Editing a minibinder against CDP-diacylglycerol pyrophosphatase

The target is CDP-diacylglycerol pyrophosphatase, an enzyme of phospholipid metabolism from Gammaproteobacteria. Its site here consists largely of loops, with some helix and strand. All structures and binding outcomes below are computed, not measured.

Target sequence: MKRGTVFKLVGGGLVGLALLGAWQWRGNPDALWQIVSRQCVPNLQQQHTPSPCLAVDLDRGYTLLKDRNGPLQDLLIPVDKITGIEDAALGRDLLPHYFTQAWRHRSVLSDGLKKPIPDAFISVAINSRYGRTQNQLHLHIACLRADIFAVLTQLSSTLNEQWRVLPARLIGHTYSARTLTAADADALDPLVVLRAYVDAQGASMSQYSLLMAPRADGSFVLLTTHLALSELNLGSAEELQDRHCDLMTAR

Starting binder, with 63 residues and three helices: MKNLKDFIKLYRLIRLRKKGKIKDTKEIKKLAAKFQVDEEEISKAVDAAKKYMAEKGEDFGDF

Predicted starting complex, target first:
């Protein structure tokens, strides 16, 4: 049996397996899916631990994983195979509203920092097909960049439930924004809200990204940007986030 | 083919800038100005660029 051969390679074999493992993860677009489907979920079911995930919720169908590119970035990842923002399965009745669930788990950042992070600083984002490198849907839970937090605070009163193109670029990129009430964030899937806008543009969800952030009144802002090479823009709303959470350190 | 090589270079430069590893955008903007690609061609070109970067051992850095 080939398992027996692996156990006979103690010592030098362990070093070789570690190097092969590192090489295997290099450039693998399915690495995130493999972590969820081959480690987190089976470990919960067989060993009662979600490791390496922070949590596995089989009833709601998602996992939480600390992003290795931290120090303060976490991922909400479906347990179902869902390739990305463009996947036709998104918005079906049986799937959770992943943005809402990621927001509900935002305390994962405070746990990682070991300090309470104000809700106002936290955001959830998905990148486009062209901005991501992993082909399993993952929502980035992280703080806003300090400059983006300031801009959104200034813009907040000008926004409503109609999508509009923002008059100034963010990170040199064109963004559109709208608000979403707290009641609508619970009842509506933000990805379905985005899809209606994208369809009205005659475009593909594959080109679009989405960020959701709270407003002072308890509602949310939705921000979207899309692939535009003239802007050096791959459609990566994660660019509005800061995995170091500079908002907590001084500003 | 030549256009594909330039696109792979552009894609790589955009990703390095996103990671904060490049601050000067002059070359990137010059290269970007050369492209007017349709959606089908850009999809294939991005897939090729991702494959090229993986083969060269450049970190995807996606989680």
């Amino acid at each position: 049996m080939k398992r027996g051969t692996v156990f006979k390679l103690v010592g030098g074999g362990l070093v070789g397996l570690a190097l092969l493992g590192a090489w295997q993860w290099r450039g693998n677009p399915d690495a995130l899916w493999q972590i969820v489907s081959r480690q987190c979920v089976p470990n919960l079911q067989q060993q009662h631990t979600p490791s390496p995930c922070l949590a596995v919720d089989l009833d709601r169908g998602y996992t939480l994983l600390k992003d290795r590119n931290g120090p303060l970035q976490d991922l909400l990842i479906p347990v179902d195979k869902i390739t990305g923002i463009e996947d036709a399965a998104l918005g079906r009745d049986l799937l959770p509203h992943y943005f809402t669930q990621a927001w509900r788990h935002r305390s994962v950042l405070s746990d990682g920092l070991k300090k309470p992070i104000p809700d106002a600083f936290i955001s959830v984002a998905i990148n486009s097909r062209y901005g991501r490198t992993q082909n399993q849907l993952h929502l980035h839970i992280a703080c806003l960049r300090a400059d983006i937090f300031a801009v959104l605070t200034q813009l907040s009163s000008t926004l409503n439930e109609q999508w509009r193109v923002l008059p100034a670029r963010l990170i040199g990129h064109t963004y559109s924004a709208r608000t979403l009430t707290a009641a609508d964030a619970d009842a509506l899937d933000p990805l379905v809200v985005l899809r209606a806008y994208v369809d009205a543009q005659g475009a593909s969800m594959s080109q679009y990204s989405l960020l959701m952030a709270p407003r002072a009144d308890g509602s949310f802002v939705l921000l979207t940007t899309h692939l535009a090479l003239s802007e050096l823009n791959l459609g990566s709303a994660e660019e509005l986030q800061d995995r170091h959470c500079d908002l907590m350190t001084a500003r | 083919m030549k256009n594909l090589k330039d696109f792979i270079k552009l894609y790589r430069l955009i990703r390095l800038r996103k990671k904060g590893k490049i601050k000067d955008t002059k070359e990137i903007k010059k290269l970007a100005a050369k492209f007017q690609v349709d959606e089908e061609e850009i999809s294939k070109a991005v897939d090729a660029a991702k494959k090229y970067m993986a083969e060269k051992g450049e970190d995807f850095g996606d989680f």

Every edit is made to the binder, and each trial is compared with the baseline, the best design so far.

Q: True or false: in trial 1, arginine 15 to asparagine, aspartate 47 to leucine and lysine 50 to asparagine would boost predicted affinity.

A: False; predicted affinity falls sharply. In the baseline, Arg15 hydrogen-bonds to the backbone of target Gly131, Asp47 forms a salt bridge with target Arg129, and Lys50 hydrogen-bonds to the backbone of target Arg129 and Arg132. Shorter or nonpolar replacements plausibly cannot keep these links, but the variant has no reliable placement to inspect.

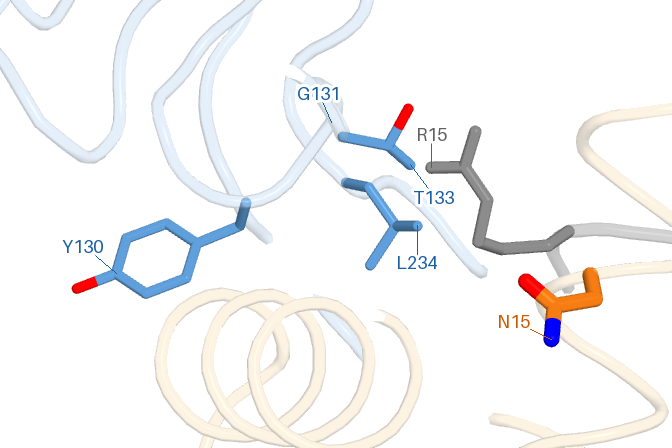
Arginine 15 to asparagine, overlaid on the earlier pose near target Tyr130 and Gly131, with the old side chain gray, the new orange and target residues blue. Here and below, any dashes link polar atoms that lie close in one sampled model; the text follows the consensus of the predictions, so the two can differ.

Q: Should trial 2, with lysine 18 to phenylalanine, isoleucine 28 to valine and lysine 50 to tyrosine, bind worse than the baseline?

A: Yes, far worse in the prediction. Aromatic rings replace Lys50 and Lys18, which bonds to target Ser236 and Glu238, while valine shortens a side chain resting on target Leu232. Again the binder cannot be placed with confidence, and no single edit can be blamed.

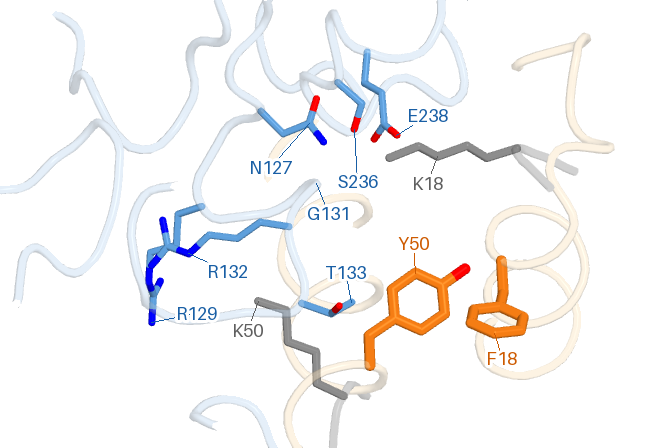
Lysine 18 to phenylalanine and lysine 50 to tyrosine, overlaid on the earlier pose near target Arg129, Arg132, Ser236 and Glu238.

Q: Up, down or flat: predicted binding after trial 3, isoleucine 28 to methionine?

A: Up, by a lot. Both side chains lie against target Leu232 from the second helix, and binder Asp24 now joins in. A longer, unbranched side chain may fit that leucine more easily. Met28 enters the baseline.

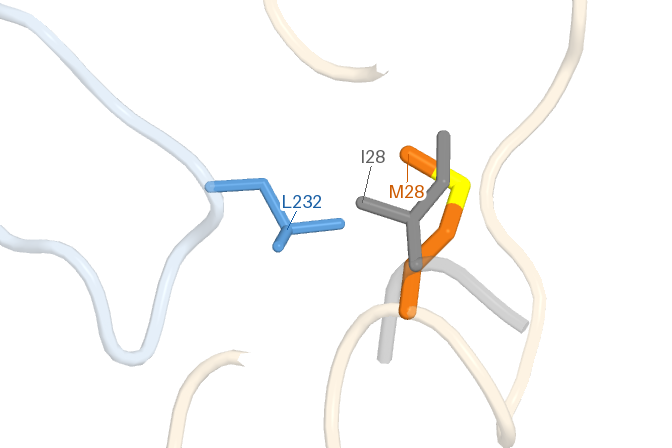
Isoleucine 28 to methionine beside target Leu232.

Q: Is it true that trial 4, with arginine 17 to lysine and valine 37 to aspartate, binds more poorly than the baseline?

A: No, it is predicted to bind more strongly. Lys17 only grazes target Leu232, giving up arginine's hydrogen bonds to target Ile171 and His173. However, Asp37, in a loop, hydrogen-bonds to the backbone of target Leu229, where valine had no lasting contact. That bond may outweigh the losses, though the edits are not separated. Both are kept.

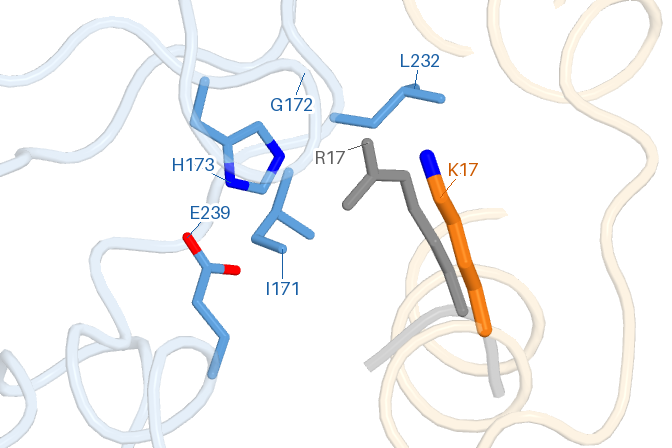
Arginine 17 to lysine near target Ile171, His173 and Leu232.

Q: Does isoleucine 42 to leucine, in trial 5, improve, impair or maintain binding?

A: It likely impairs predicted binding. From the third helix, Ile42 touches target Tyr130, Leu227 and Leu229; leucine keeps only Leu229. Binder Glu39 also loses its packing against Tyr130 and its hydrogen bond to target Gln207. The residues are equally large and oily, so shape probably matters. Ile42 stays.

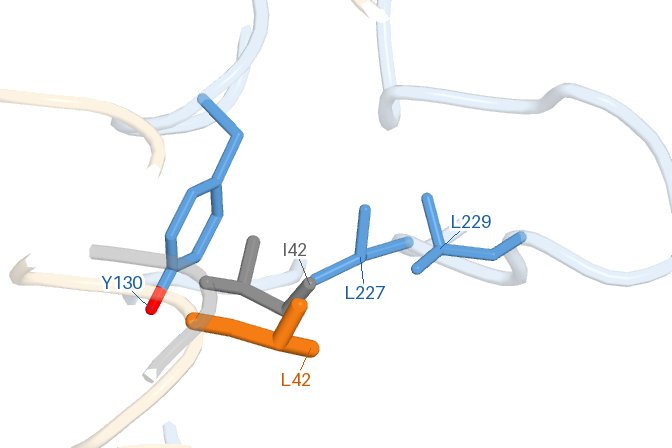
Isoleucine 42 to leucine among target Tyr130, Leu227 and Leu229.

Q: Does trial 6, with phenylalanine 7 to tyrosine, glutamate 58 to serine and phenylalanine 63 to methionine, hurt binding?

A: Yes, predicted binding suffers badly. Tyr7 loses phenylalanine's contact with target Leu229, perhaps because a hydroxyl suits that oily spot poorly. Ser58 merely brushes the target. At the binder's tail, Met63 stays near target Leu32 but loses Ile35. Binder Asp37 and Glu39 lose hydrogen bonds too, leaving several possible causes. The baseline stands.

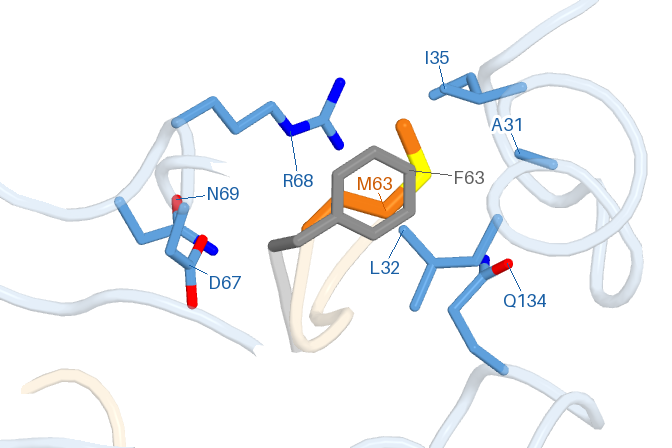
Phenylalanine 63 to methionine near target Leu32, Ile35 and Arg68.

Q: True or false: in trial 7, leucine 4 to aspartate, lysine 18 to glutamate and aspartate 37 to isoleucine would raise predicted affinity.

A: False; predicted affinity drops. Position 4 has no lasting target contact either way. Glu18 trades a salt bridge with target Glu238 for a hydrogen bond to target Ser236. Isoleucine's side chain cannot hydrogen-bond, so the link from 37 to target Leu229 disappears, and binder Glu39 loses target Tyr130 and Ser206. None of the edits is kept.

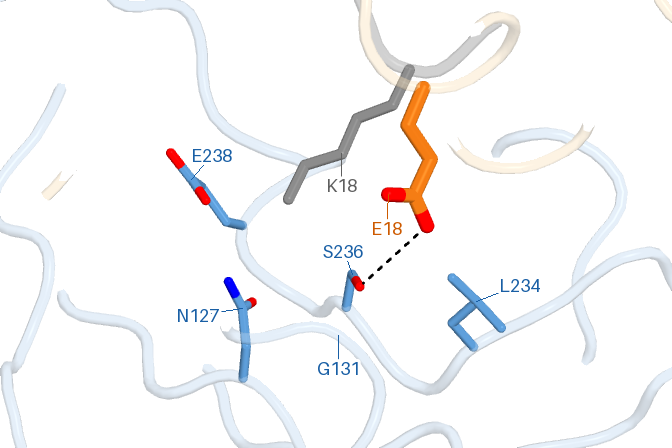
Lysine 18 to glutamate near target Ser236 and Glu238.

Q: Should trial 8, with lysine 2 to glutamate, lysine 18 to glutamate and valine 46 to threonine, bind worse than the baseline?

A: No, it is predicted to bind better. Position 2 stays off the target, Glu18 again bonds to target Ser236, and Thr46, shaped like valine, still rests on target Tyr130. Binder Tyr11, Arg15 and Asp62 gain contacts, while Glu39, Ile42 and Gly57 lose some. Credit cannot be divided, but Glu18 is evidently tolerated, which suggests that trial 7 suffered from its other edits. All three carry forward.

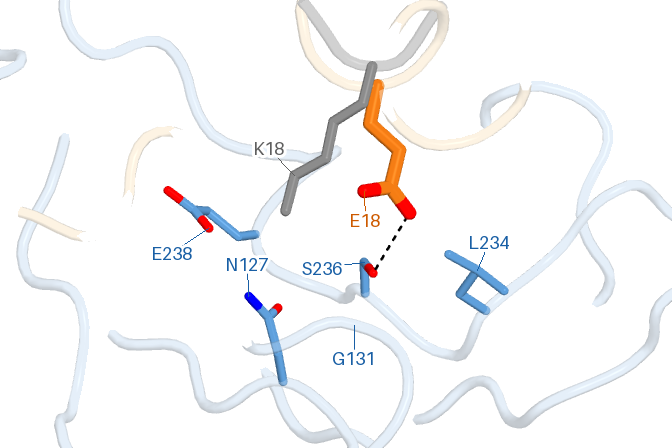
Lysine 18 to glutamate with target Leu234, Ser236 and Glu238.

Q: Up, down or flat: predicted binding after trial 9, serine 43 to phenylalanine and glycine 61 to phenylalanine?

A: Down. Phe43 leans on target Arg129 and Tyr130 but forfeits serine's hydrogen bond to Arg129. Phe61 reaches target Trp25 and Arg26, where glycine had little contact. Binder Glu39 loses its bond to Tyr130. The added bulk may not repay the lost polar links, and the baseline stands.

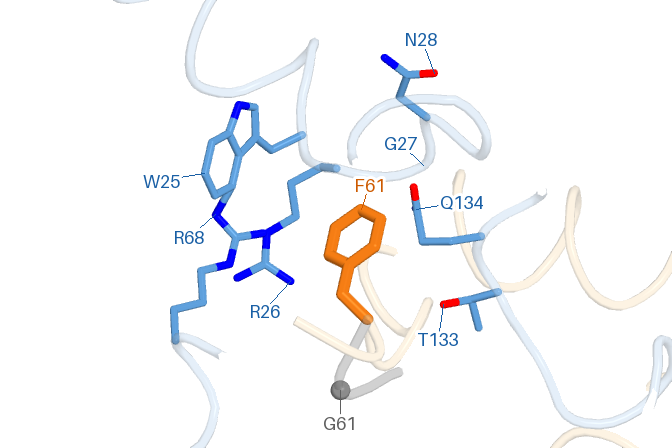
Glycine 61 to phenylalanine near target Trp25 and Arg26.

Q: Is trial 10, with aspartate 37 to isoleucine and lysine 56 to asparagine, a poorer binder than the baseline?

A: Yes, much poorer as modelled. Ile37 nestles against target Leu227 and Leu229 but loses the backbone bond, and binder Glu39 and Ile42 shed contacts. Asn56 gives up only a faint touch on target Arg26, so position 37 is the likelier cause. Neither edit is kept.

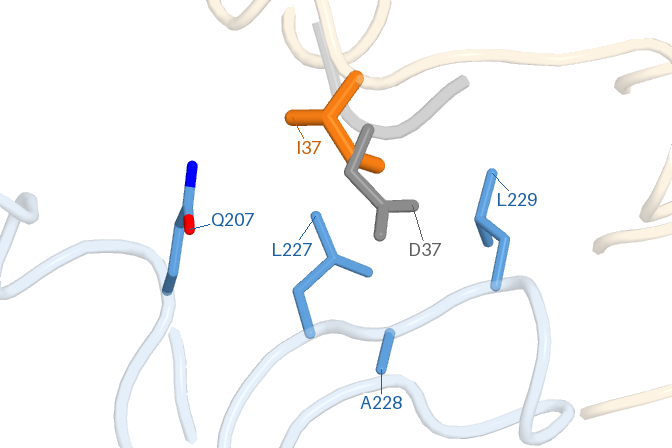
Aspartate 37 to isoleucine beside target Leu227 and Leu229.

Q: Does trial 11, with lysine 17 to arginine, aspartate 37 to isoleucine and phenylalanine 63 to leucine, improve, impair or maintain binding?

A: It likely impairs predicted binding. Arg17 regains target His173, and Leu63 keeps target Leu32 and Ile35 while losing Gln134. Ile37 again swaps the bond to target Leu229 for nonpolar contact. Every Ile37 variant has fared worse, suggesting that the bond matters, although other edits always accompany it. The baseline stands.

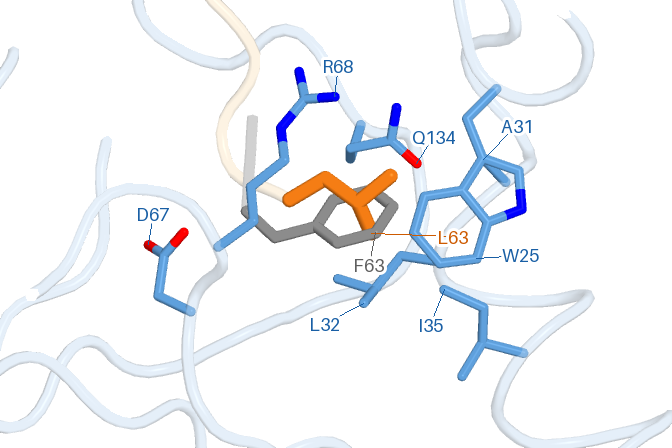
Phenylalanine 63 to leucine near target Trp25, Leu32 and Ile35.

Q: Does phenylalanine 63 to threonine, in trial 12, hurt binding?

A: No, predicted binding is essentially unchanged. The tail leaves the patch around target Leu32 and Ile35 and hydrogen-bonds instead to target Asn127, Gly131, Thr133, His138 and His140, largely through its backbone. It seems to have an alternative resting place. With no gain, Phe63 stays.

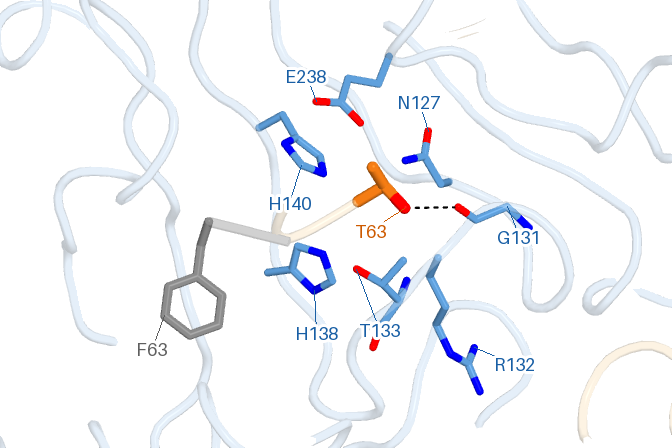
Phenylalanine 63 to threonine, with the old binder overlaid on the new pose near target Asn127, Thr133, His138 and His140.

Q: True or false: in trial 13, leucine 10 to phenylalanine, glutamate 39 to methionine and lysine 50 to glutamate would boost predicted affinity.

A: False; predicted affinity declines. Phe10 adds packing against target Leu229 and Leu232. But Met39 lacks glutamate's hydrogen bonds to target Tyr130 and Ser206, and Glu50 cannot donate lysine's bonds to the backbone of target Arg129 and Arg132. These polar losses probably dominate. The baseline stands.

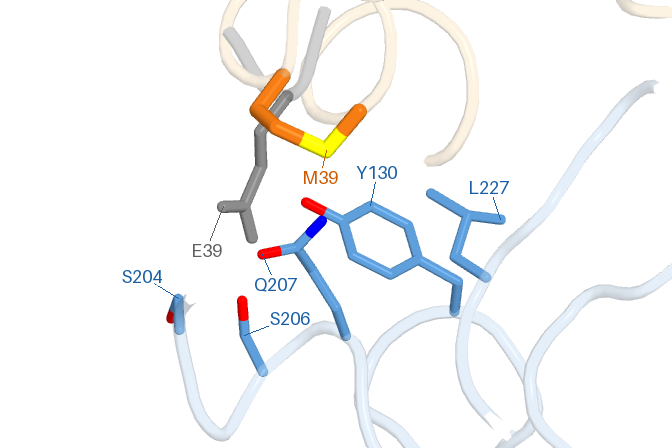
Glutamate 39 to methionine near target Tyr130, Ser206 and Gln207.

Q: Should trial 14, isoleucine 8 to lysine, bind worse than the baseline?

A: No, about the same in the prediction. Neither side chain has a lasting target contact, which probably explains the tolerance. Ile8 stays.

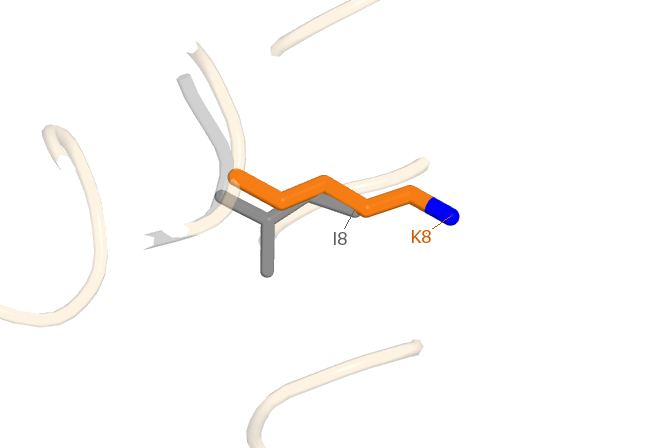
Isoleucine 8 to lysine, with no target residue close enough to draw.

Q: Up, down or flat: predicted binding after trial 15, methionine 28 to glutamate?

A: Flat. Glutamate also lies against target Leu232, presumably through its carbon stem. Reach and flexibility may therefore matter more here than oiliness. Met28 stays.

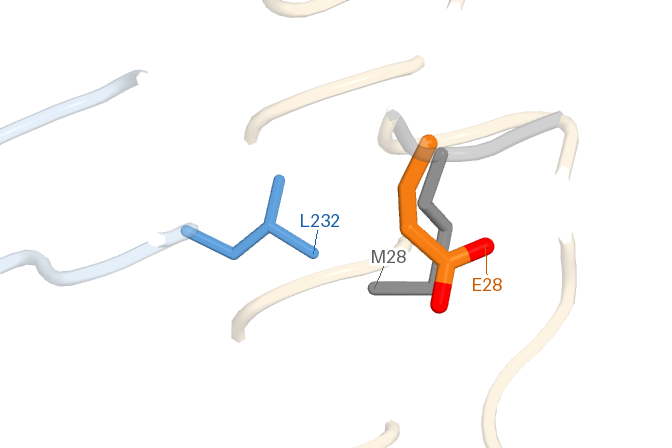
Methionine 28 to glutamate beside target Leu232.

The best design comes from trial 8. It carries Glu2, Lys17, Glu18, Met28, Asp37 and Thr46, and is predicted to bind far better than the start, with a confidently modelled interface.

Final sequence: MENLKDFIKLYRLIRLKEKGKIKDTKEMKKLAAKFQDDEEEISKATDAAKKYMAEKGEDFGDF

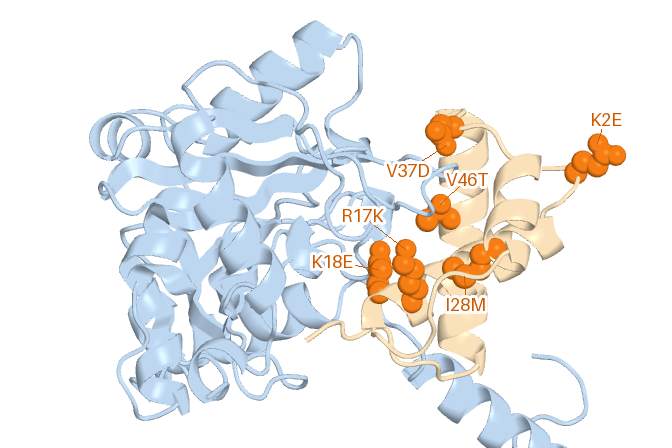
The final complex, with the target pale blue, the binder pale orange and side chains that differ from the start as orange spheres.

The predictions favor covering target Leu229, Leu232 and Leu234 with binder Phe7, Tyr11, Ile14 and Ile42, plus a long, unbranched side chain at 28. Around target Arg129 to Arg132, they favor keeping hydrogen-bond donors at binder 15 and 50, an acid at 47 and small side chains at 43 and 46. Binder Asp37 suits the backbone of target Leu229, and Glu39 suits target Tyr130 and Ser206. Much of this rests on grouped edits or modelled contacts alone.

Binder position 8 tolerates lysine, 18 accepts either charge, and 63 takes phenylalanine or threonine. The predictions argue against leucine at 42 and, less directly, against replacing Lys50 or trading the polar side chains at 37, 39 and 43 for oily ones.